Biochemist: The target is small ribosomal subunit protein cS23 from Euglena myxocylindracea, or possibly one domain of it: MQKFVWKVVCLENKIAICLDQQLADKTSPVTEYFFWPQSDAWDELNKLLESKPWITLSNRIFVLNILTDLINYWDEKKSFDQSDWPLLKEKFPDVVFIYIK

The starting antibody Fv, numbered sequentially along each chain, is: VH: EVQLVQSGAEVKKPGESLKISCKGSGYKLTFQWIGWVRQMPGKGLEWMGIIFLHSSTTRYSPSFQGQVTISADKSITTAYLQWSSLKASDTAMYYCARLAFYSGLGPYDLWGQGTLVTVSS VL: DIVMTQTPLSSPVTLGQPASISCRSSQSLSEDPDYVLLSWLQQRPGQPPRLLIYEASKRDSGVPDRFSGSGAGTDFTLKISRVEAEDVGVYYCMQSLHYPHTFGGGTKVEIK

Structure prediction before any mutation:
Amino acid sequence: MQKFVWKVVCLENKIAICLDQQLADKTSPVTEYFFWPQSDAWDELNKLLESKPWITLSNRIFVLNILTDLINYWDEKKSFDQSDWPLLKEKFPDVVFIYIK
Amino acid sequence: EVQLVQSGAEVKKPGESLKISCKGSGYKLTFQWIGWVRQMPGKGLEWMGIIFLHSSTTRYSPSFQGQVTISADKSITTAYLQWSSLKASDTAMYYCARLAFYSGLGPYDLWGQGTLVTVSS
Amino acid sequence: DIVMTQTPLSSPVTLGQPASISCRSSQSLSEDPDYVLLSWLQQRPGQPPRLLIYEASKRDSGVPDRFSGSGAGTDFTLKISRVEAEDVGVYYCMQSLHYPHTFGGGTKVEIK
Repeated sequence: MQKFVWKVVCLENKIAICLDQQLADKTSPVTEYFFWPQSDAWDELNKLLESKPWITLSNRIFVLNILTDLINYWDEKKSFDQSDWPLLKEKFPDVVFIYIK
Repeated sequence: EVQLVQSGAEVKKPGESLKISCKGSGYKLTFQWIGWVRQMPGKGLEWMGIIFLHSSTTRYSPSFQGQVTISADKSITTAYLQWSSLKASDTAMYYCARLAFYSGLGPYDLWGQGTLVTVSS
Repeated sequence: DIVMTQTPLSSPVTLGQPASISCRSSQSLSEDPDYVLLSWLQQRPGQPPRLLIYEASKRDSGVPDRFSGSGAGTDFTLKISRVEAEDVGVYYCMQSLHYPHTFGGGTKVEIK
């Protein structure tokens, strides 16, 4: 039973996104970080997910849905400020948001 | 409400070019796979190919590769199907349809109304 | 290419009686136990296709419960428990797991 978690670094006018795999009591990186919107993080992450045969189709569909909803929400707001934290956790409970001062 | 709206019926002569459209409306999102399906008069459905609006990544059925071009303009959430030189055998109804999933696989949960293309001398 | 074979080609049915349509794929469609990407479409006369059943057995929104789907692997069935006049049309199975996506040949349901 594999679980994946998106990590999002909230930066000025952009986000950096990577996928980790949760294995028992620890996590390990599945991907490096990719930026949005200055780079096409969605396309890069989708390509990496497709290239990893150990990720089942059901898991790939699930994580892509979350990624897509996240990016669409960012495109609507144009920033994920620290004041957004309560709403972000409500909308995306399975995503880890990281803020850098 | 989300809809796929296709361009109107076309009457053409053999040898003419044609480009028909399929526009998503009711949202501005570009992460969609749009497929094209042919139905010749009195016949079944034939999958022609598919495009992801965001990246213009395309896949063709082997039966249609080289016969048509599938393209997109994501700024207006539109997919296109085009012929450089129509044949009488291209007379058919053409549907566009959207995949429910972002992976390029899954059910087609939304269908356009169809575009009738008639090619006759 | 995955070949989808439907039987029967035509299914004349007395109003209120059941109908059963079979679809067989040339390869297993069960890549993941939780996802069988087999769909059933309905095309009423003069209308575009409409999604009825997805993932072999799940009814799409607004589809009456007289429609049911079943099957796994290579063998799939669509059943209509009591055919109504509005059910006249052609039914297609479709796989969307492997490129190219492919349709069955269709089954015409009609009232006799």

Structural biologist: All the structures and outcomes we discuss are computed predictions, not laboratory measurements.

Biochemist: What does heavy-chain S55Y do?

Structural biologist: Predicted affinity decreases. Serine only grazes target D43, while tyrosine lies against D40, W42 and D43 and hydrogen-bonds to D40. However, neighbouring heavy-chain H54 loses its hold on target W36 and D40, including a hydrogen bond. The ring may displace a useful neighbour, outweighing gains elsewhere. The start remains our template, the best design so far.

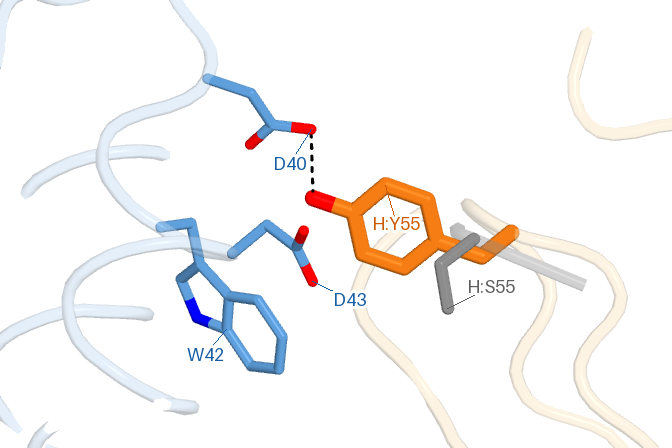
Heavy-chain S55Y, with the old side chain gray, the new one orange, and target D40, W42 and D43 blue. These views use one predicted model apiece and draw its polar contacts as dashes; the discussion ignores those that don't recur across predictions.

Biochemist: What about heavy-chain F101Y and S103V together?

Structural biologist: Computed binding goes up, and this design becomes the template. Either ring at 101 rests on target I61. At 103, a marginal serine contact gives way to valine nestling against target L57, R60 and I61. A compact nonpolar group plausibly suits that largely greasy patch, though neither swap can take sole credit.

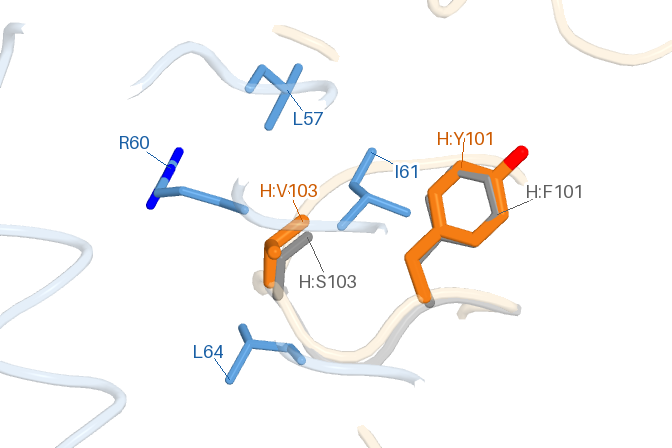
Heavy-chain F101Y and S103V with target L57, R60, I61 and L64.

Biochemist: How does heavy-chain F31I fare?

Structural biologist: The predicted effect is negative, so F31 stays. Phenylalanine spans target W36, W42, T68, I71 and N72, whereas isoleucine reaches only W42 and T68. Heavy-chain Y27 gains a hydrogen bond to target D75, but that apparently cannot replace the broad aromatic face.

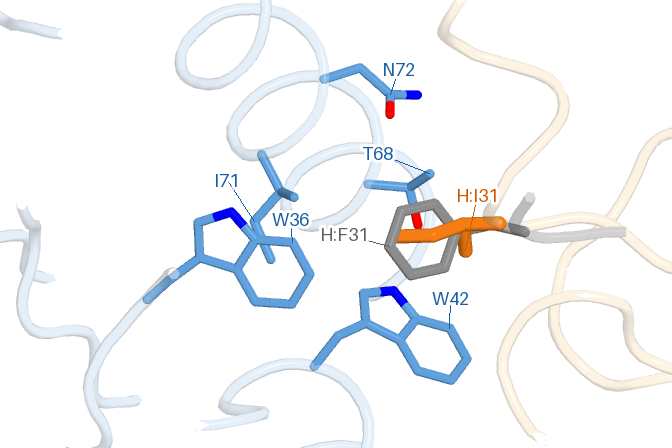
Heavy-chain F31I among target W36, W42, T68, I71 and N72.

Biochemist: And heavy-chain Y102F?

Structural biologist: Predicted affinity decreases slightly, and the template keeps tyrosine. Both rings meet target N65 and T68, but phenylalanine trades L64 for W42, while heavy-chain F31 and H54 lose target W36. The hydroxyl may help position the ring.

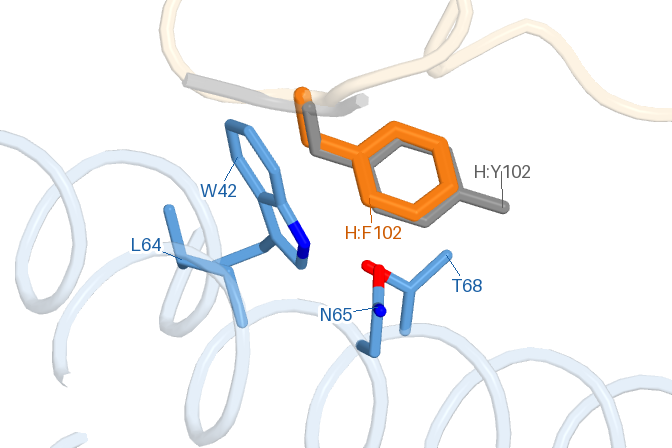
Heavy-chain Y102F beside target W42, L64, N65 and T68.

Biochemist: What happens with light-chain D32Y?

Structural biologist: Computed binding is about the same, so the template stands. Aspartate hydrogen-bonds to the backbone of target L57 and S58; tyrosine merely brushes P53 and I55. New contacts may compensate: heavy-chain K28 forms a salt bridge with target E76, and light-chain P33 meets target L57.

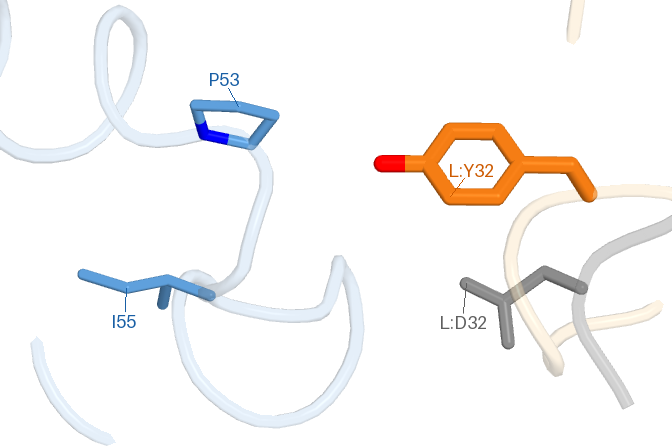
Light-chain D32Y near target P53 and I55, with the old binder overlaid on the new pose.

Biochemist: And light-chain D32V?

Structural biologist: Computed binding goes down, and D32 stays. Valine touches target L57 and S58 but cannot make aspartate's hydrogen bonds, and heavy-chain F31 and H54 also lose contacts. Unlike the tyrosine design, this one gains nothing elsewhere, which may explain the difference.

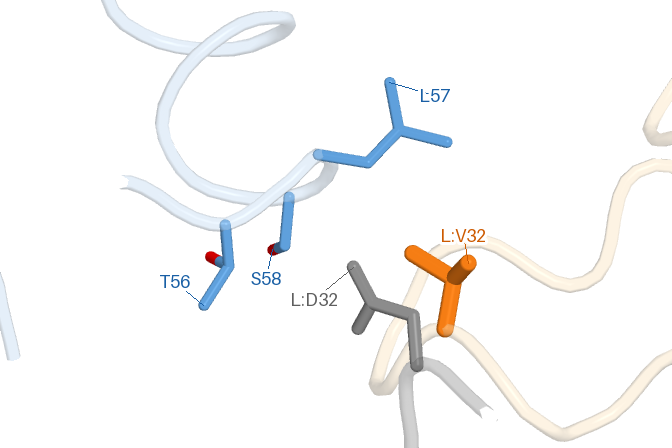
Light-chain D32V with target T56, L57 and S58.

Biochemist: Suppose heavy-chain F31V comes with light-chain D32Y?

Structural biologist: The predicted effect is strongly negative, and neither swap is kept. The complex cannot be modelled reliably, so the new contacts are unknown. Since D32Y alone is roughly neutral, I suspect the loss of the ring lying against target W36 and W42.

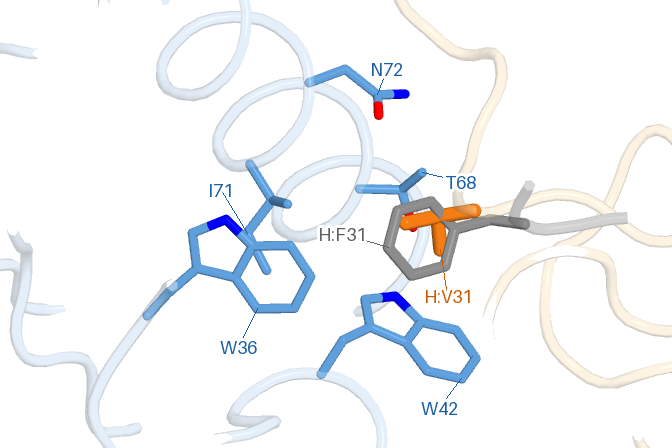
Heavy-chain F31V with target W36, W42, T68, I71 and N72.

Biochemist: What about light-chain Y35V with L37R?

Structural biologist: Predicted affinity decreases, leaving the template unchanged. Valine keeps tyrosine's contact with target S58 but loses I61. Leucine at 37 skims target L57, and arginine only skims L57 and I61. Either the shorter reach at 35 or a charge beside nonpolar residues could be responsible.

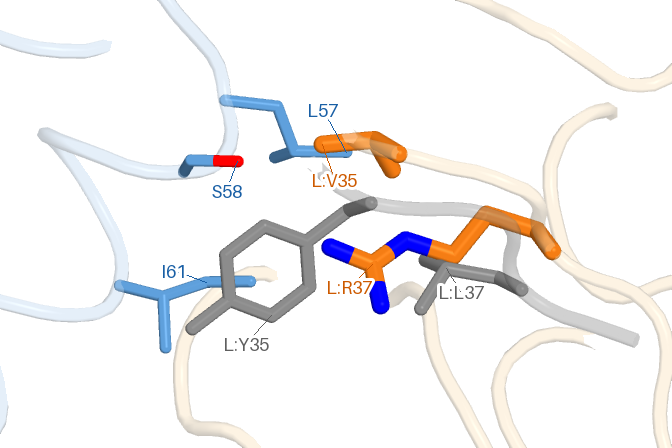
Light-chain Y35V and L37R beside target L57, S58 and I61.

Biochemist: How does heavy-chain V103Y compare?

Structural biologist: Computed binding goes down, so valine stays. Tyrosine retains target L57, R60 and I61, adds E50 and L64, and hydrogen-bonds to R60. Heavy-chain H54 loses some contact with target D40, but the changes are mostly gains and do not explain the result.

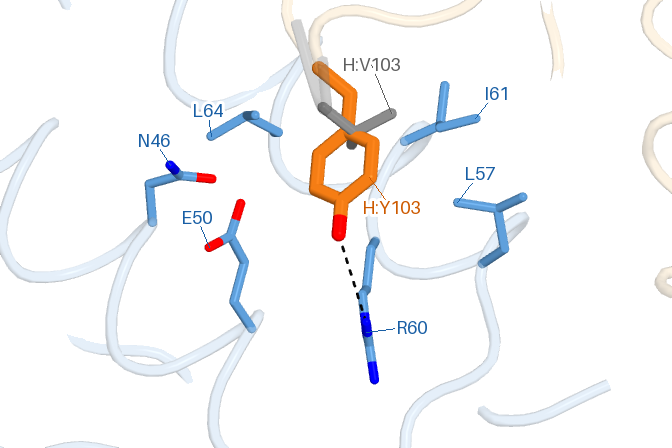
Heavy-chain V103Y among target E50, L57, R60, I61 and L64.

Biochemist: And light-chain Y35L?

Structural biologist: Predicted affinity increases, making this the template. Leucine keeps tyrosine's contacts with target S58 and I61 and adds L57. It probably fits this nonpolar surface more snugly than a flat ring, while reaching farther than valine.

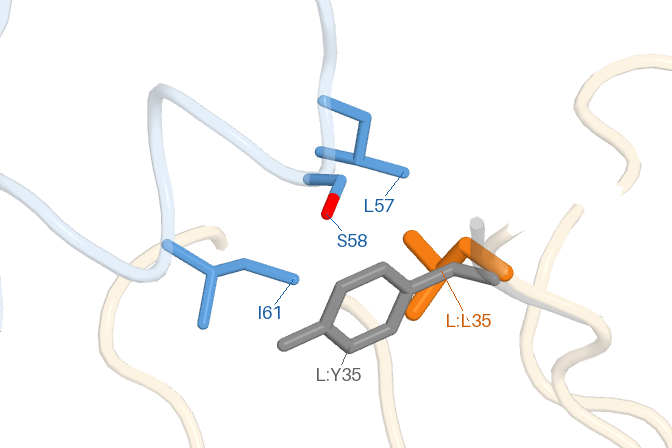
Light-chain Y35L with target L57, S58 and I61.

Biochemist: What do heavy-chain L29F and Y101G do together?

Structural biologist: Computed binding goes down sharply, and both are discarded. Position 29 loses target N72 and position 101 loses target I61, with neither finding a lasting partner. Heavy-chain V103 also slips off target L57 and R60. Glycine may loosen that loop, but the swaps' effects cannot be separated.

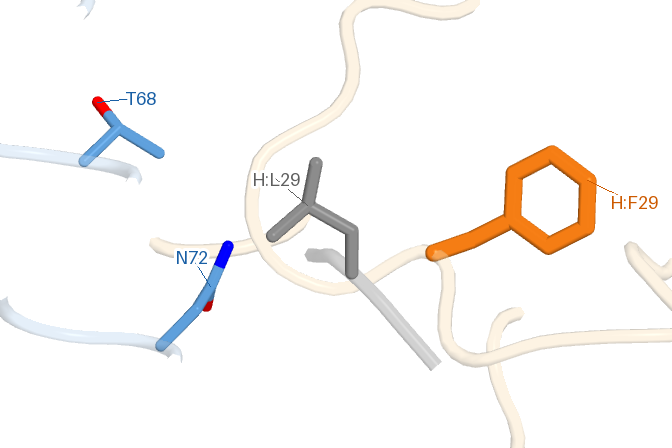
Heavy-chain L29F with target T68 and N72.

Biochemist: And heavy-chain F31V with Y102W?

Structural biologist: Predicted affinity decreases steeply, so the template holds. The original rings share target W42 and T68, and no trustworthy arrangement emerges for their replacements. Both designs containing F31V fare badly, which casts suspicion on it without clearing tryptophan.

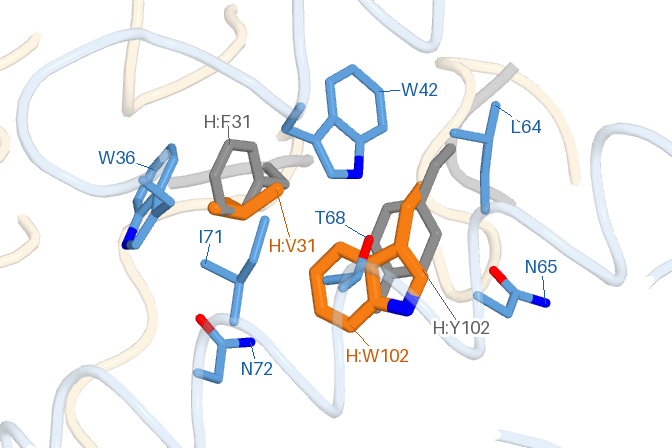
Heavy-chain F31V and Y102W among target W36, W42, L64, N65, T68, I71 and N72.

Biochemist: What does heavy-chain S55N give?

Structural biologist: The predicted effect is slightly positive, and the swap joins the template. Serine has no persistent contact here, whereas asparagine hydrogen-bonds to target D43. Its amide seems to reach the carboxylate without disturbing heavy-chain H54.

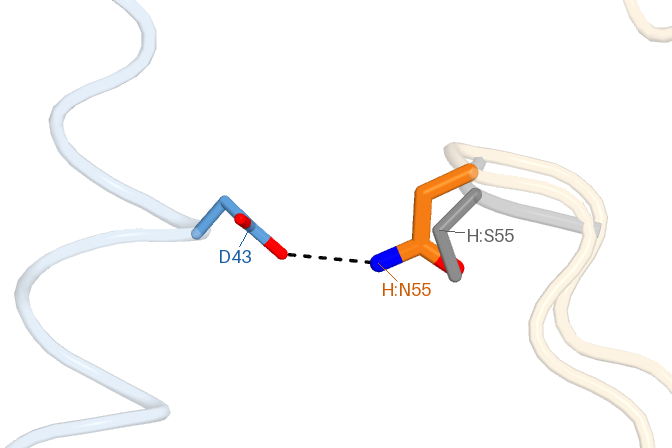
Heavy-chain S55N beside target D43.

Biochemist: How about heavy-chain K28N with A100L?

Structural biologist: Computed binding goes up slightly, and both swaps carry forward. Neither position consistently touches the target before or after, so the contacts offer no explanation.

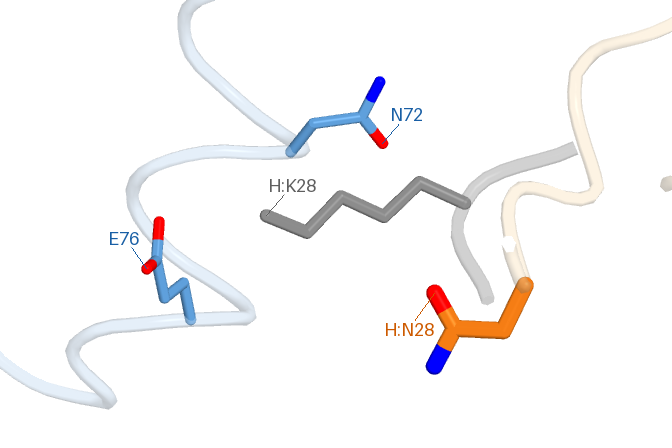
Heavy-chain K28N with target N72 and E76.

Biochemist: What follows from heavy-chain Y101L?

Structural biologist: Predicted affinity decreases, and tyrosine stays. Leucine still meets target I61, but heavy-chain F31 and H54 lose target W36, and contacts around target N72 and E76 rearrange. A ring at 101 may help seat the wider interface.

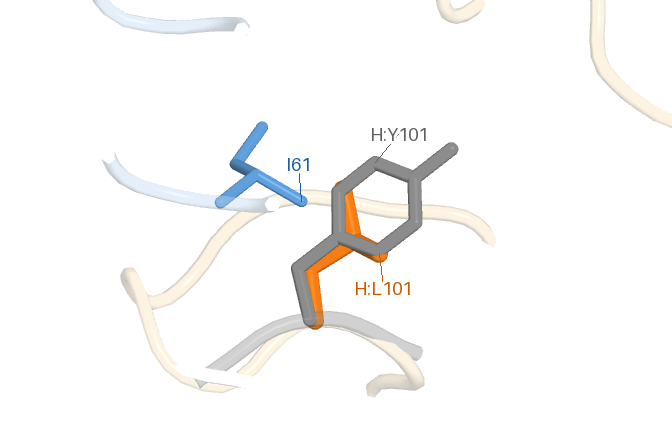
Heavy-chain Y101L beside target I61.

Biochemist: And heavy-chain N55R?

Structural biologist: The predicted effect is roughly neutral, so the template keeps asparagine. Arginine replaces the hydrogen bond to target D43 with salt bridges to D40 and D43. It also approaches positively charged target K47, and that repulsion, along with contacts lost elsewhere, may cancel the benefit.

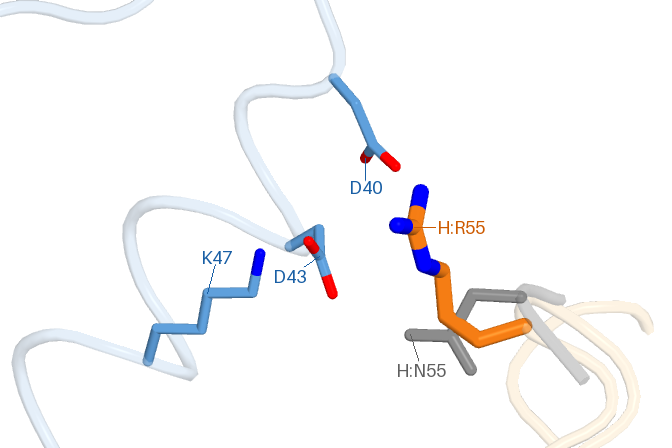
Heavy-chain N55R with target D40, D43 and K47.

Biochemist: What does heavy-chain F52L do?

Structural biologist: Predicted affinity increases slightly, and the template takes the swap. Both side chains lean on target W42. With leucine, heavy-chain H54 also reaches W42, and heavy-chain F31 takes over target N72 from L29. The smaller residue may let its neighbours settle closer.

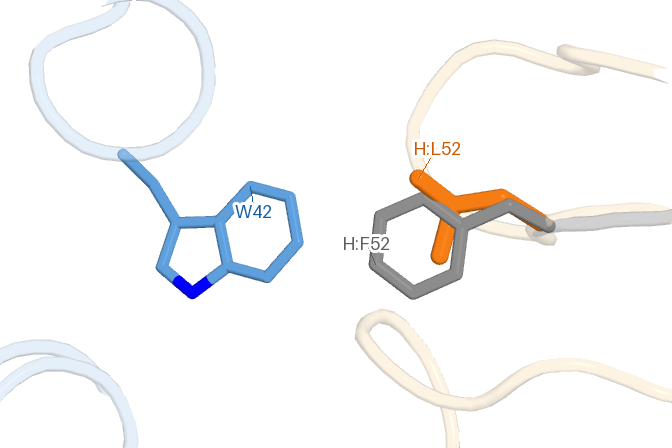
Heavy-chain F52L beside target W42.

Biochemist: Which design ranks best overall?

Structural biologist: That template, carrying heavy-chain K28N, F52L, S55N, A100L, F101Y and S103V, plus light-chain Y35L. Its predicted affinity is far above the start's, and its interface is modelled with confidence.

Its sequence is: VH: EVQLVQSGAEVKKPGESLKISCKGSGYNLTFQWIGWVRQMPGKGLEWMGIILLHNSTTRYSPSFQGQVTISADKSITTAYLQWSSLKASDTAMYYCARLLYYVGLGPYDLWGQGTLVTVSS VL: DIVMTQTPLSSPVTLGQPASISCRSSQSLSEDPDLVLLSWLQQRPGQPPRLLIYEASKRDSGVPDRFSGSGAGTDFTLKISRVEAEDVGVYYCMQSLHYPHTFGGGTKVEIK

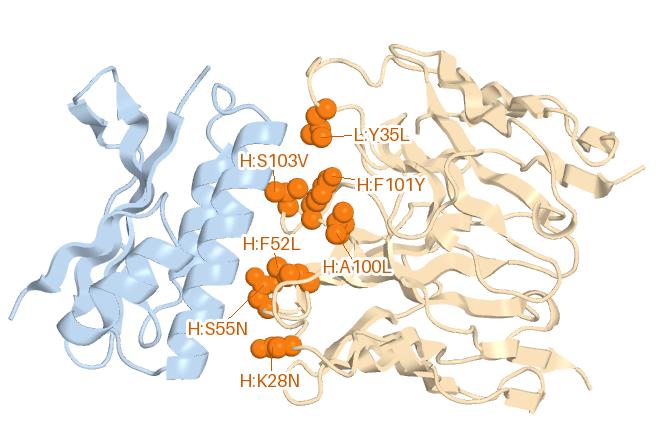
The whole final complex, with the target pale blue, the binder pale orange, and side chains that differ from the start as orange spheres.

Biochemist: So what does this target want from a binder?

Structural biologist: The predictions favor well-fitted nonpolar side chains edged by hydrogen bonds. Around target W36, W42 and T68, they favor phenylalanine at heavy-chain 31, with slight preferences for leucine at 52 and tyrosine at 102. The target helix around L57 and I61 suits an aromatic ring at heavy-chain 101, compact valine at 103, and leucine at light-chain 35, with heavy-chain L105 also covering target L57.

For polar contacts, they favor keeping heavy-chain H54 on target D40, asparagine at heavy-chain 55 for target D43, and aspartate at light-chain 32 for the target backbone at S58. Arginine at 55 and tyrosine at 32 fare about as well.

They disfavor smaller aliphatic replacements for the rings at heavy-chain 31 and 101, tyrosine at heavy-chain 55 or 103, valine at light-chain 32, and the light-chain Y35V and L37R pair. Extra contacts alone do not ensure better computed binding, so judge each swap also by what its neighbours lose.